The target is the AMP-binding enzyme C-terminal domain-containing protein from Bacteria; the sequence may be one domain of it.

Target: MFDADGQLIFVDRKKDMIKSGGENVPSVKVEGVILNDSRIANCAVVGLPHPLWSEAVTAFVTPKPGETVTAEEVIAHCRKSLGNYEVPKAVVILEQFPSTATGKIQKNVLRQMYAEYFADHSVHG

The binder is a 63-residue miniprotein, and it is the first running best.

Starting design: PPEMNLPFPLGMSKRRRVRMILRAVKRDGELREEFLRYIRENGFSEPNMAEVFRRVYEELQKQ

This is the structural model for those sequences.
Amino acid sequence: MFDADGQLIFVDRKKDMIKSGGENVPSVKVEGVILNDSRIANCAVVGLPHPLWSEAVTAFVTPKPGETVTAEEVIAHCRKSLGNYEVPKAVVILEQFPSTATGKIQKNVLRQMYAEYFADHSVHG
Amino acid sequence: PPEMNLPFPLGMSKRRRVRMILRAVKRDGELREEFLRYIRENGFSEPNMAEVFRRVYEELQKQ
């Protein structure tokens, strides 16, 4: 497989692409890096509206039972393996994911529930 | 009964959960109908979320 930007082709060319600051970020690439942390049970990465970047890479994670994971730890882990534009602008530790009856994560529910995340949590956090 | 599977941040207060759901269901009619269907089928049967869901439902009825 080929990649005009020199990126590794192992990343699936799926529909779930985040356009952050003019850069295309495959959510699967970021999800894969995050799931390398054995404390994490599940992960979903989406683009959320952001006043400066148009979309911000945002990761949602659930820890495995008995594990404790912080947003800062996940971000630091991502910095070791991802380019600056691919590192999540925010990581949210969830109680659970919005899933269909078959267990598929509903990213549309994440986007709608968190649509105002960067407006409400502005840079003054 | 099945959970509604809402993706709250770990440790979010009930007041913030009410606000978050209200904003979402007012923005997205499909989510609103899913929430109302859940309430029709299950009532306020989950002890930990009953207060949150009841408050959201009451606010929607004021519309």

In the modelled complex, the binder's opening loop lies along the target's strand residues V92 to L94 and the loop from E95 to S99. P7 sits deepest, against L94, P98, V109, L110, M113 and Y114. F8 and L10 pair backbone to backbone with E95 and I93. The binder's first helix then crosses the target's helices: M20 and A24 touch M113, R23 and R27 form salt bridges with E116, and R23 also reaches D120. R17 forms a salt bridge with E95.

Every structure and every verdict on binding here is a model's presumably reasonable guess; nothing has been measured.

Each step tries one change, or a joined pair, on the running best.

### Step 1: R17L

Q: Does R17L compromise binding relative to the running best?

A: Yes, it is predicted to compromise it. R17, on the first helix, forms a salt bridge with the target's E95. L17 has no reliably placed contacts. The likely reason is charge: leucine has none to offer an acidic partner. R17 stays.

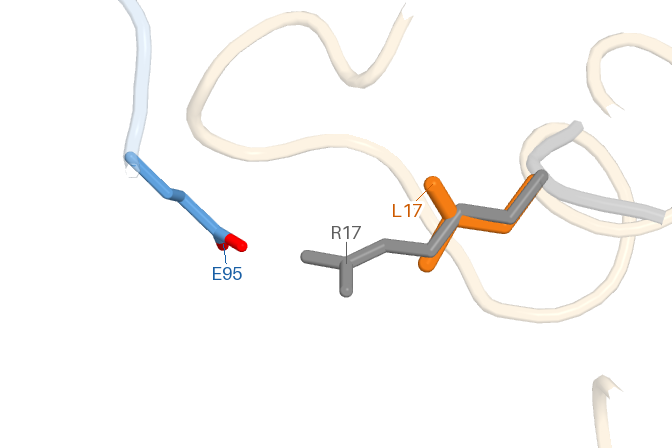
Close-up of R17L laid onto the earlier pose, with the old side chain in gray, the new one in orange and the target's E95 in blue. Only one of the repeated predictions is pictured each time, with dashes for its possible hydrogen bonds; a bond that most other predictions lack is treated as absent in the text.

### Step 2: E3P/M49L

Q: I would like to ask, if you don't mind, whether E3P/M49L is bad news for the binding of the binder.

A: Neither good nor bad, by prediction. E3, near the start of the opening loop, only grazes the target's Q96, and P3 has no lasting contact. M49, in a loop far along the chain, touches nothing steadily, and nor does L49. Elsewhere, R27's side chain gains a hydrogen bond to the backbone of Q112. Little was at stake at either position, which probably explains the tie. The running best is unchanged.

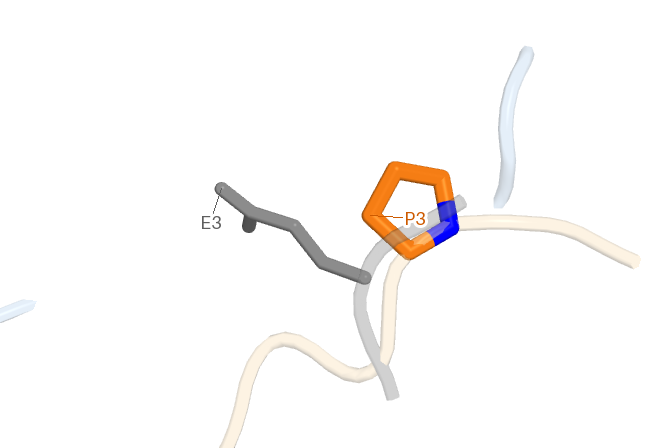
Close-up of E3P, with the old binder laid onto the new pose; no target residue is close enough to be drawn.

### Step 3: P7I

Q: Weaker or stronger: the binder with P7I?

A: Weaker, the model expects. P7 is the loop residue buried among L94, P98, V109, L110, M113 and Y114, and its backbone hydrogen-bonds to Y114. I7 cannot be placed with confidence. Isoleucine is greasy too, so grease alone seems not to be enough; proline's compact ring may matter. P7 stays.

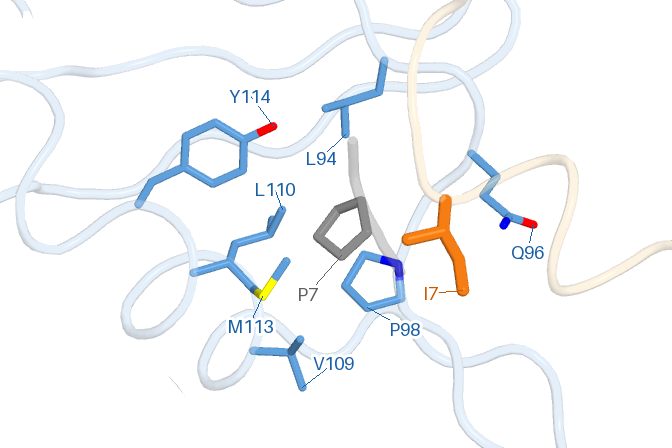
Close-up of P7I laid onto the earlier pose, with the target's L94, Q96, P98, V109, L110, M113 and Y114.

### Step 4: N5Y/R27E

Q: I hope you don't mind my asking, but does N5Y/R27E reduce how well the binder holds onto the target?

A: Yes, the predicted hold is reduced. N5, in the opening loop, lightly touches Q96, F97, P98 and S99. R27, on the first helix, lies against A115 and E116 and forms a salt bridge with E116. Neither replacement is placed reliably. Putting a negative E27 near the negative E116 probably hurts, but the pair was tried together, so the blame can't be divided. Both changes are dropped.

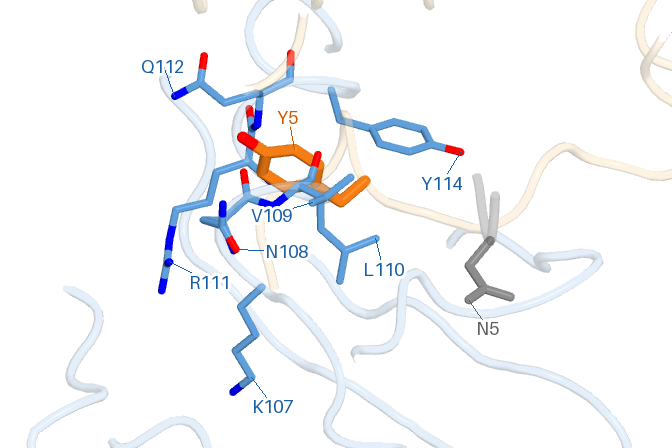
Close-up of N5Y laid onto the earlier pose, with target residues K107 to Q112 and Y114.

### Step 5: R23N

Q: Does R23N compromise binding relative to the running best?

A: No, it is predicted to match it. R23, on the first helix, forms salt bridges with the target's E116 and D120; N23 keeps only a hydrogen bond to E116. A24 gains contact with Q112, while P7 loses Y114 and L10 loses I93. Asparagine is polar enough to suit an acidic neighbour, which may soften the loss of charge. The running best keeps R23.

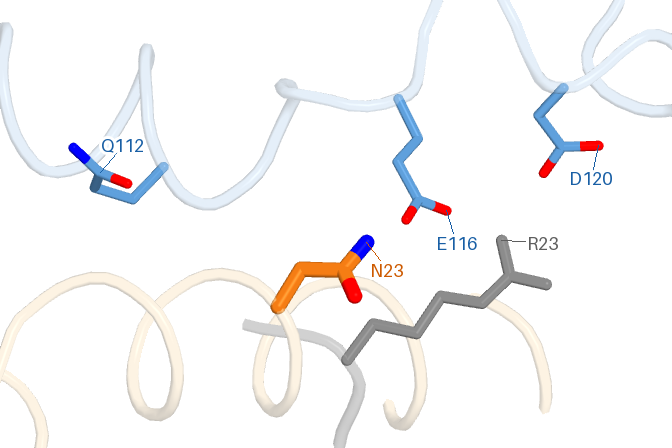
Close-up of R23N, with the target's Q112, E116 and D120.

### Step 6: R27K

Q: I would like to ask, if you don't mind, whether R27K is bad news for the binding of the binder.

A: It is predicted to be neither good nor bad. R27 touches A115 and E116 and forms a salt bridge with E116. K27 gives up A115 but keeps both the contact and the salt bridge with E116. Lysine carries the same positive charge, which probably accounts for the tie. R27 remains in the running best.

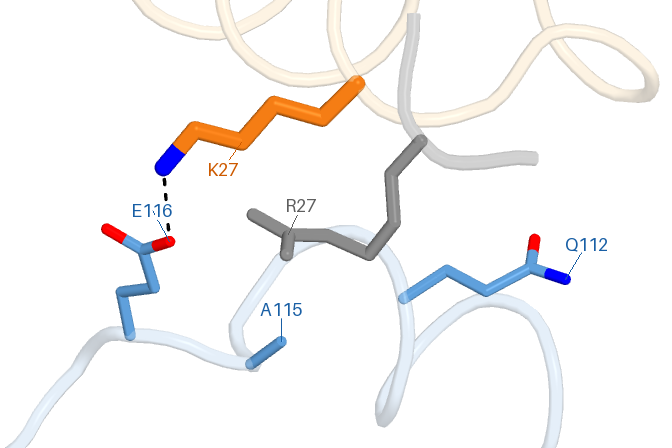
Close-up of R27K, with the target's Q112, A115 and E116.

### Step 7: P7K/M20Q

Q: Weaker or stronger: the binder with P7K/M20Q?

A: Weaker, according to the prediction. P7 fills the pocket around L94, L110 and M113, and M20, on the first helix, lies against M113 and Y114. Neither K7 nor Q20 finds a dependable position. Both changes put polar side chains where greasy ones sat, a likely handicap, though the pair doesn't show which matters more. Neither is kept.

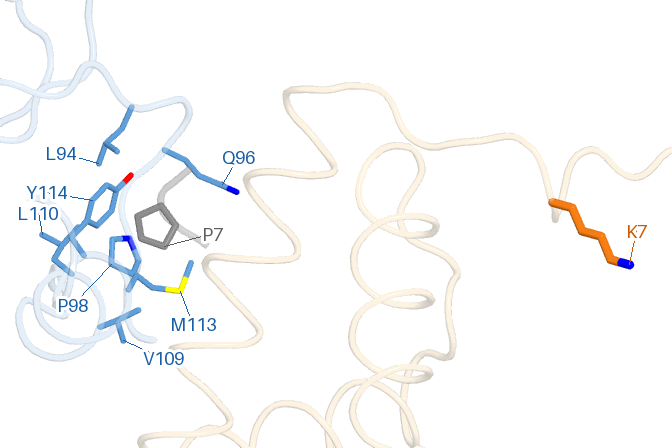
Close-up of P7K laid onto the earlier pose, with the target's L94, Q96, P98, V109, L110, M113 and Y114.

### Step 8: N5L

Q: I hope you don't mind my asking, but does N5L reduce how well the binder holds onto the target?

A: Yes, the model expects a reduced hold. N5 makes only light contact with Q96, F97, P98 and S99, and L5 has no trustworthy placement. Leucine gives up asparagine's polarity beside the polar Q96 and S99, which may be the cause. N5 stays.

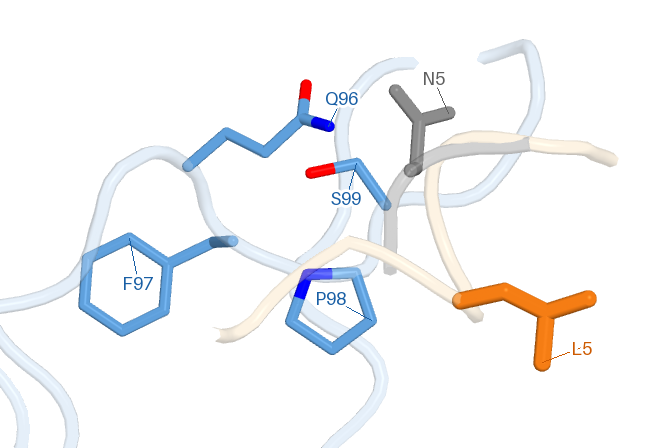
Close-up of N5L laid onto the earlier pose, with the target's Q96, F97, P98 and S99.

### Step 9: M49Y

Q: Does M49Y compromise binding relative to the running best?

A: No, it is a predicted improvement. M49 has no steady contact in its loop, whereas Y49 hydrogen-bonds to the target's Q96. R27's side chain also gains a hydrogen bond to the backbone of Q112. Tyrosine is both large and polar, which plausibly lets it use a polar partner that methionine leaves alone. M49Y is carried forward.

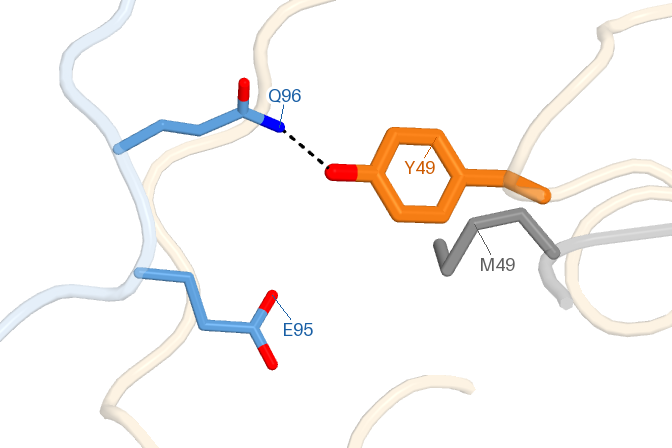
Close-up of M49Y, with the target's E95 and Q96.

### Step 10: R17A

Q: I would like to ask, if you don't mind, whether R17A is bad news for the binding of the binder.

A: Yes, it is predicted to be very bad news. R17's salt bridge with E95 is at stake again, and A17 has no confident placement. Alanine is small and uncharged, so it probably leaves E95 without a partner here. The running best keeps R17, along with Y49.

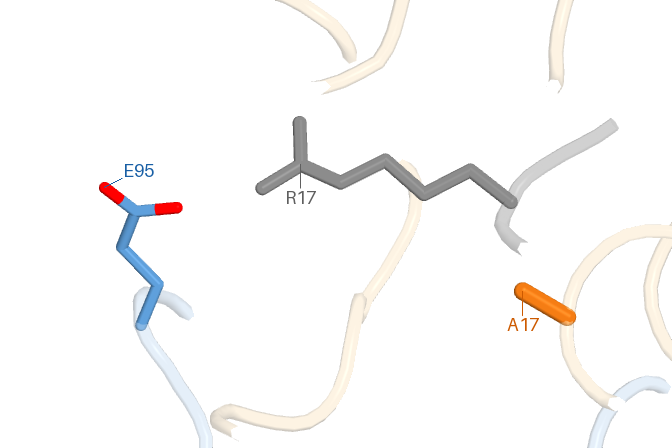
Close-up of R17A, with the target's E95.

### Step 11: L6H

Q: Weaker or stronger: the binder with L6H?

A: Much weaker, by prediction. L6, in the opening loop, only brushes Q96 and M113, and H6 isn't placed reliably. Histidine is more polar than leucine, which may suit the greasy M113 less well, but such slight contacts don't explain so large a drop. L6 stays.

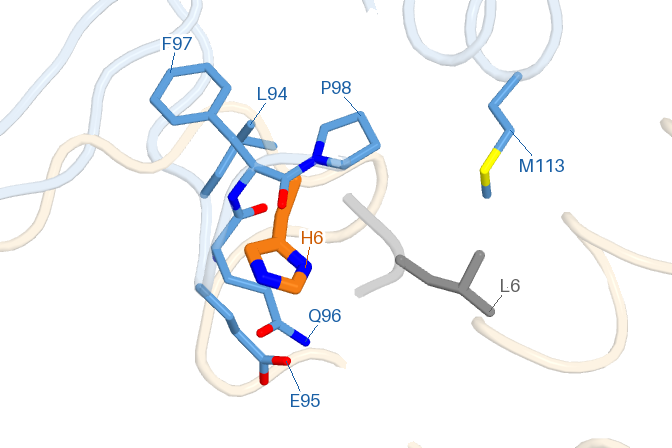
Close-up of L6H laid onto the earlier pose, with the target's L94, E95, Q96, F97, P98 and M113.

### Step 12: L10K

Q: I hope you don't mind my asking, but does L10K reduce how well the binder holds onto the target?

A: No, the predicted hold becomes far firmer. L10, at the end of the opening loop, touches I93 and E95 and pairs with I93 through its backbone. K10 keeps only E95. Nearby, P9 trades V92 and Y114 for L94, R23 adds contact with E116, A24 adds Q112, and R17 loses its salt bridge with E95. A positive lysine beside the negative E95 is a likely benefit. L10K joins M49Y in the running best.

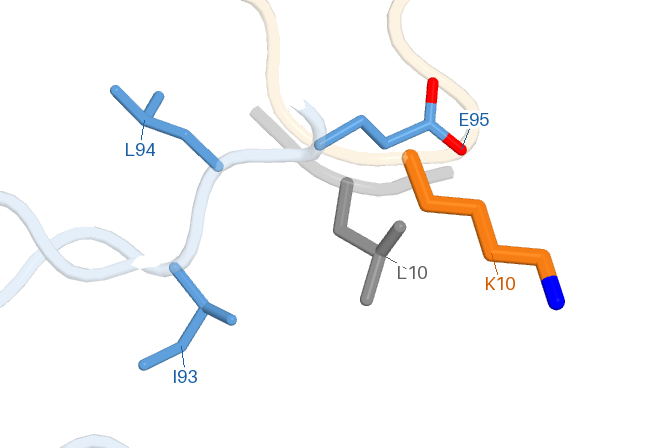
Close-up of L10K, with the target's I93, L94 and E95.

### Step 13: P9A

Q: Does P9A compromise binding relative to the running best?

A: Yes, the model says it does. P9, in the opening loop, rests on L94. A9 loses that contact but makes a backbone hydrogen bond to Y114. K10 regains its backbone pairing with I93 but leaves E95, R17 recovers its salt bridge with E95, and R27 loses its bond to Q112. Alanine's smaller surface may be part of the cost, though the mixed contacts don't settle it. P9 stays.

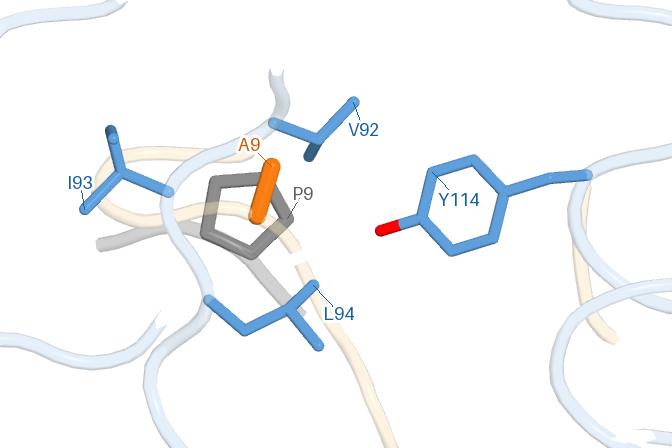
Close-up of P9A, with the target's V92, I93, L94 and Y114.

### Step 14: P7Y

Q: I would like to ask, if you don't mind, whether P7Y is bad news for the binding of the binder.

A: Yes, very bad news, as predicted. P7 still sits among L94, P98, V109, L110, M113 and Y114, with its backbone bonded to Y114. Y7 has no confident position. Tyrosine is much larger than proline and probably doesn't fit the same space. P7 stays.

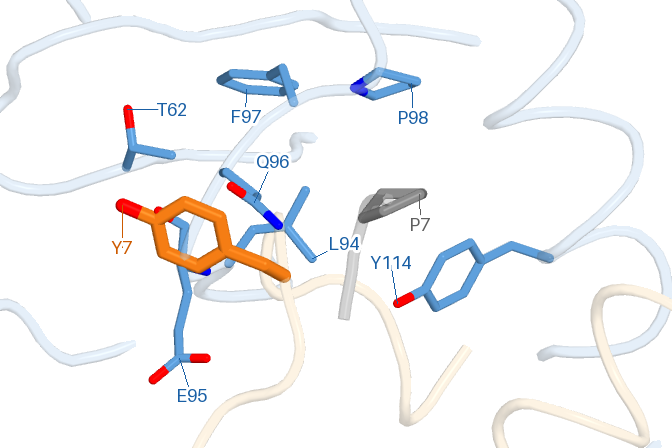
Close-up of P7Y laid onto the earlier pose, with the target's T62, L94, E95, Q96, F97, P98 and Y114.

### Step 15: M20L/N48K

Q: Weaker or stronger: the binder with M20L/N48K?

A: Stronger, the model predicts. M20 and L20 both lie against M113 and Y114, so the greasy contact survives. N48, beside Y49, has no steady contact, and K48 just reaches Q96. P7 loses its contact with Y114's side chain. These small shifts don't explain the gain, and the pair can't be separated. Both changes join L10K and M49Y in the running best.

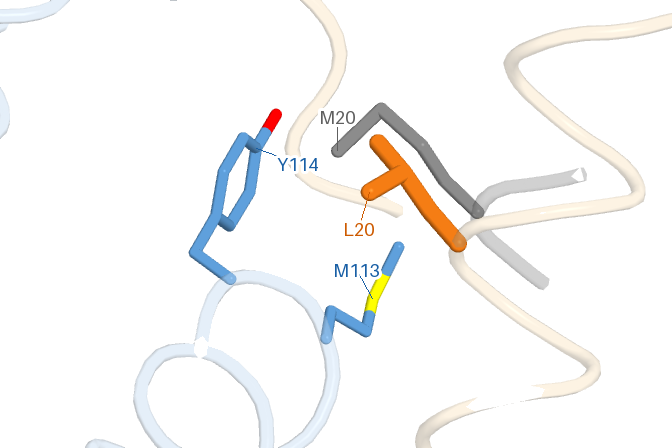
Close-up of M20L, with the target's M113 and Y114.

### Step 16: P7Y

Q: I hope you don't mind my asking, but does P7Y reduce how well the binder holds onto the target, now that the running best has changed?

A: Yes, the predicted hold is greatly reduced. P7 touches L94, P98, V109, L110 and M113, and its backbone still bonds to Y114. Y7 again can't be placed with confidence. Size remains the likeliest objection. P7 stays.

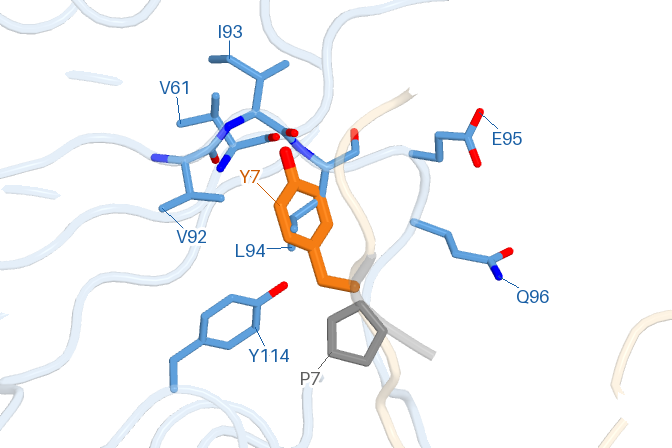
Close-up of P7Y laid onto the earlier pose, with the target's V61, V92, I93, L94, E95, Q96 and Y114.

### Step 17: M4F/R17K

Q: Does M4F/R17K compromise binding relative to the running best?

A: Yes, it is predicted to compromise it. M4, in the opening loop, grazes Q96, while F4 grazes S99 instead. R17 has had no steady contact since L10K came in, and K17 has none either. The contacts don't explain the loss, and the pair hides which change matters. Neither is kept.

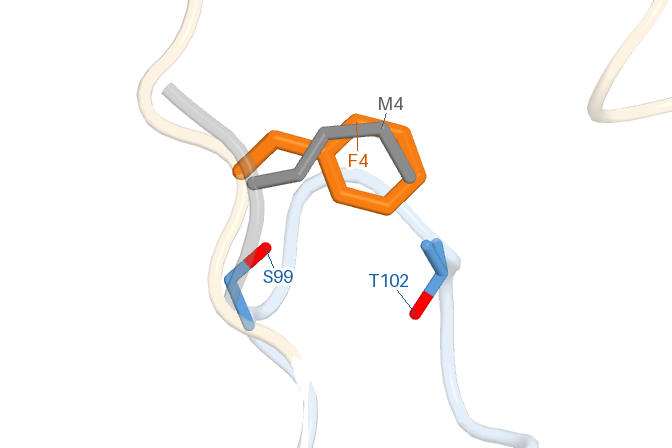
Close-up of M4F, with the target's S99 and T102.

### What this target wants from a binder

The overall best is the binder from step 15, carrying L10K, M20L, N48K and M49Y. It is predicted to bind far more strongly than the starting design, and its modelled interface is confident.

Final design: PPEMNLPFPKGMSKRRRVRLILRAVKRDGELREEFLRYIRENGFSEPKYAEVFRRVYEELQKQ

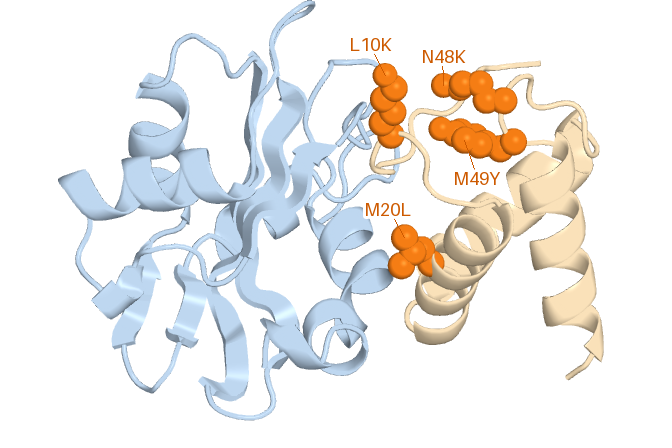
The whole final complex, with the target in pale blue, the binder in pale orange and the changed side chains as orange spheres.

The predictions favor proline at position 7, against L94, P98, V109, L110 and M113: isoleucine and tyrosine both lose there, as does lysine alongside M20Q. They favor proline over alanine at 9, leucine over histidine at 6, and asparagine over leucine at 5.

Near the acidic E95, they favor lysine at 10. Arginine at 17 beats leucine and alanine, even though its salt bridge is absent from the final model; lysine there was tried only with M4F.

Facing E116, a positive charge at 27 suits, as arginine or lysine. A negative one is best avoided, though it was tested only with N5Y. Position 23 tolerates asparagine.

At 20, a greasy side chain against M113 and Y114 looks sensible, but both tests there came in pairs. At 49, tyrosine reaching Q96 is favored.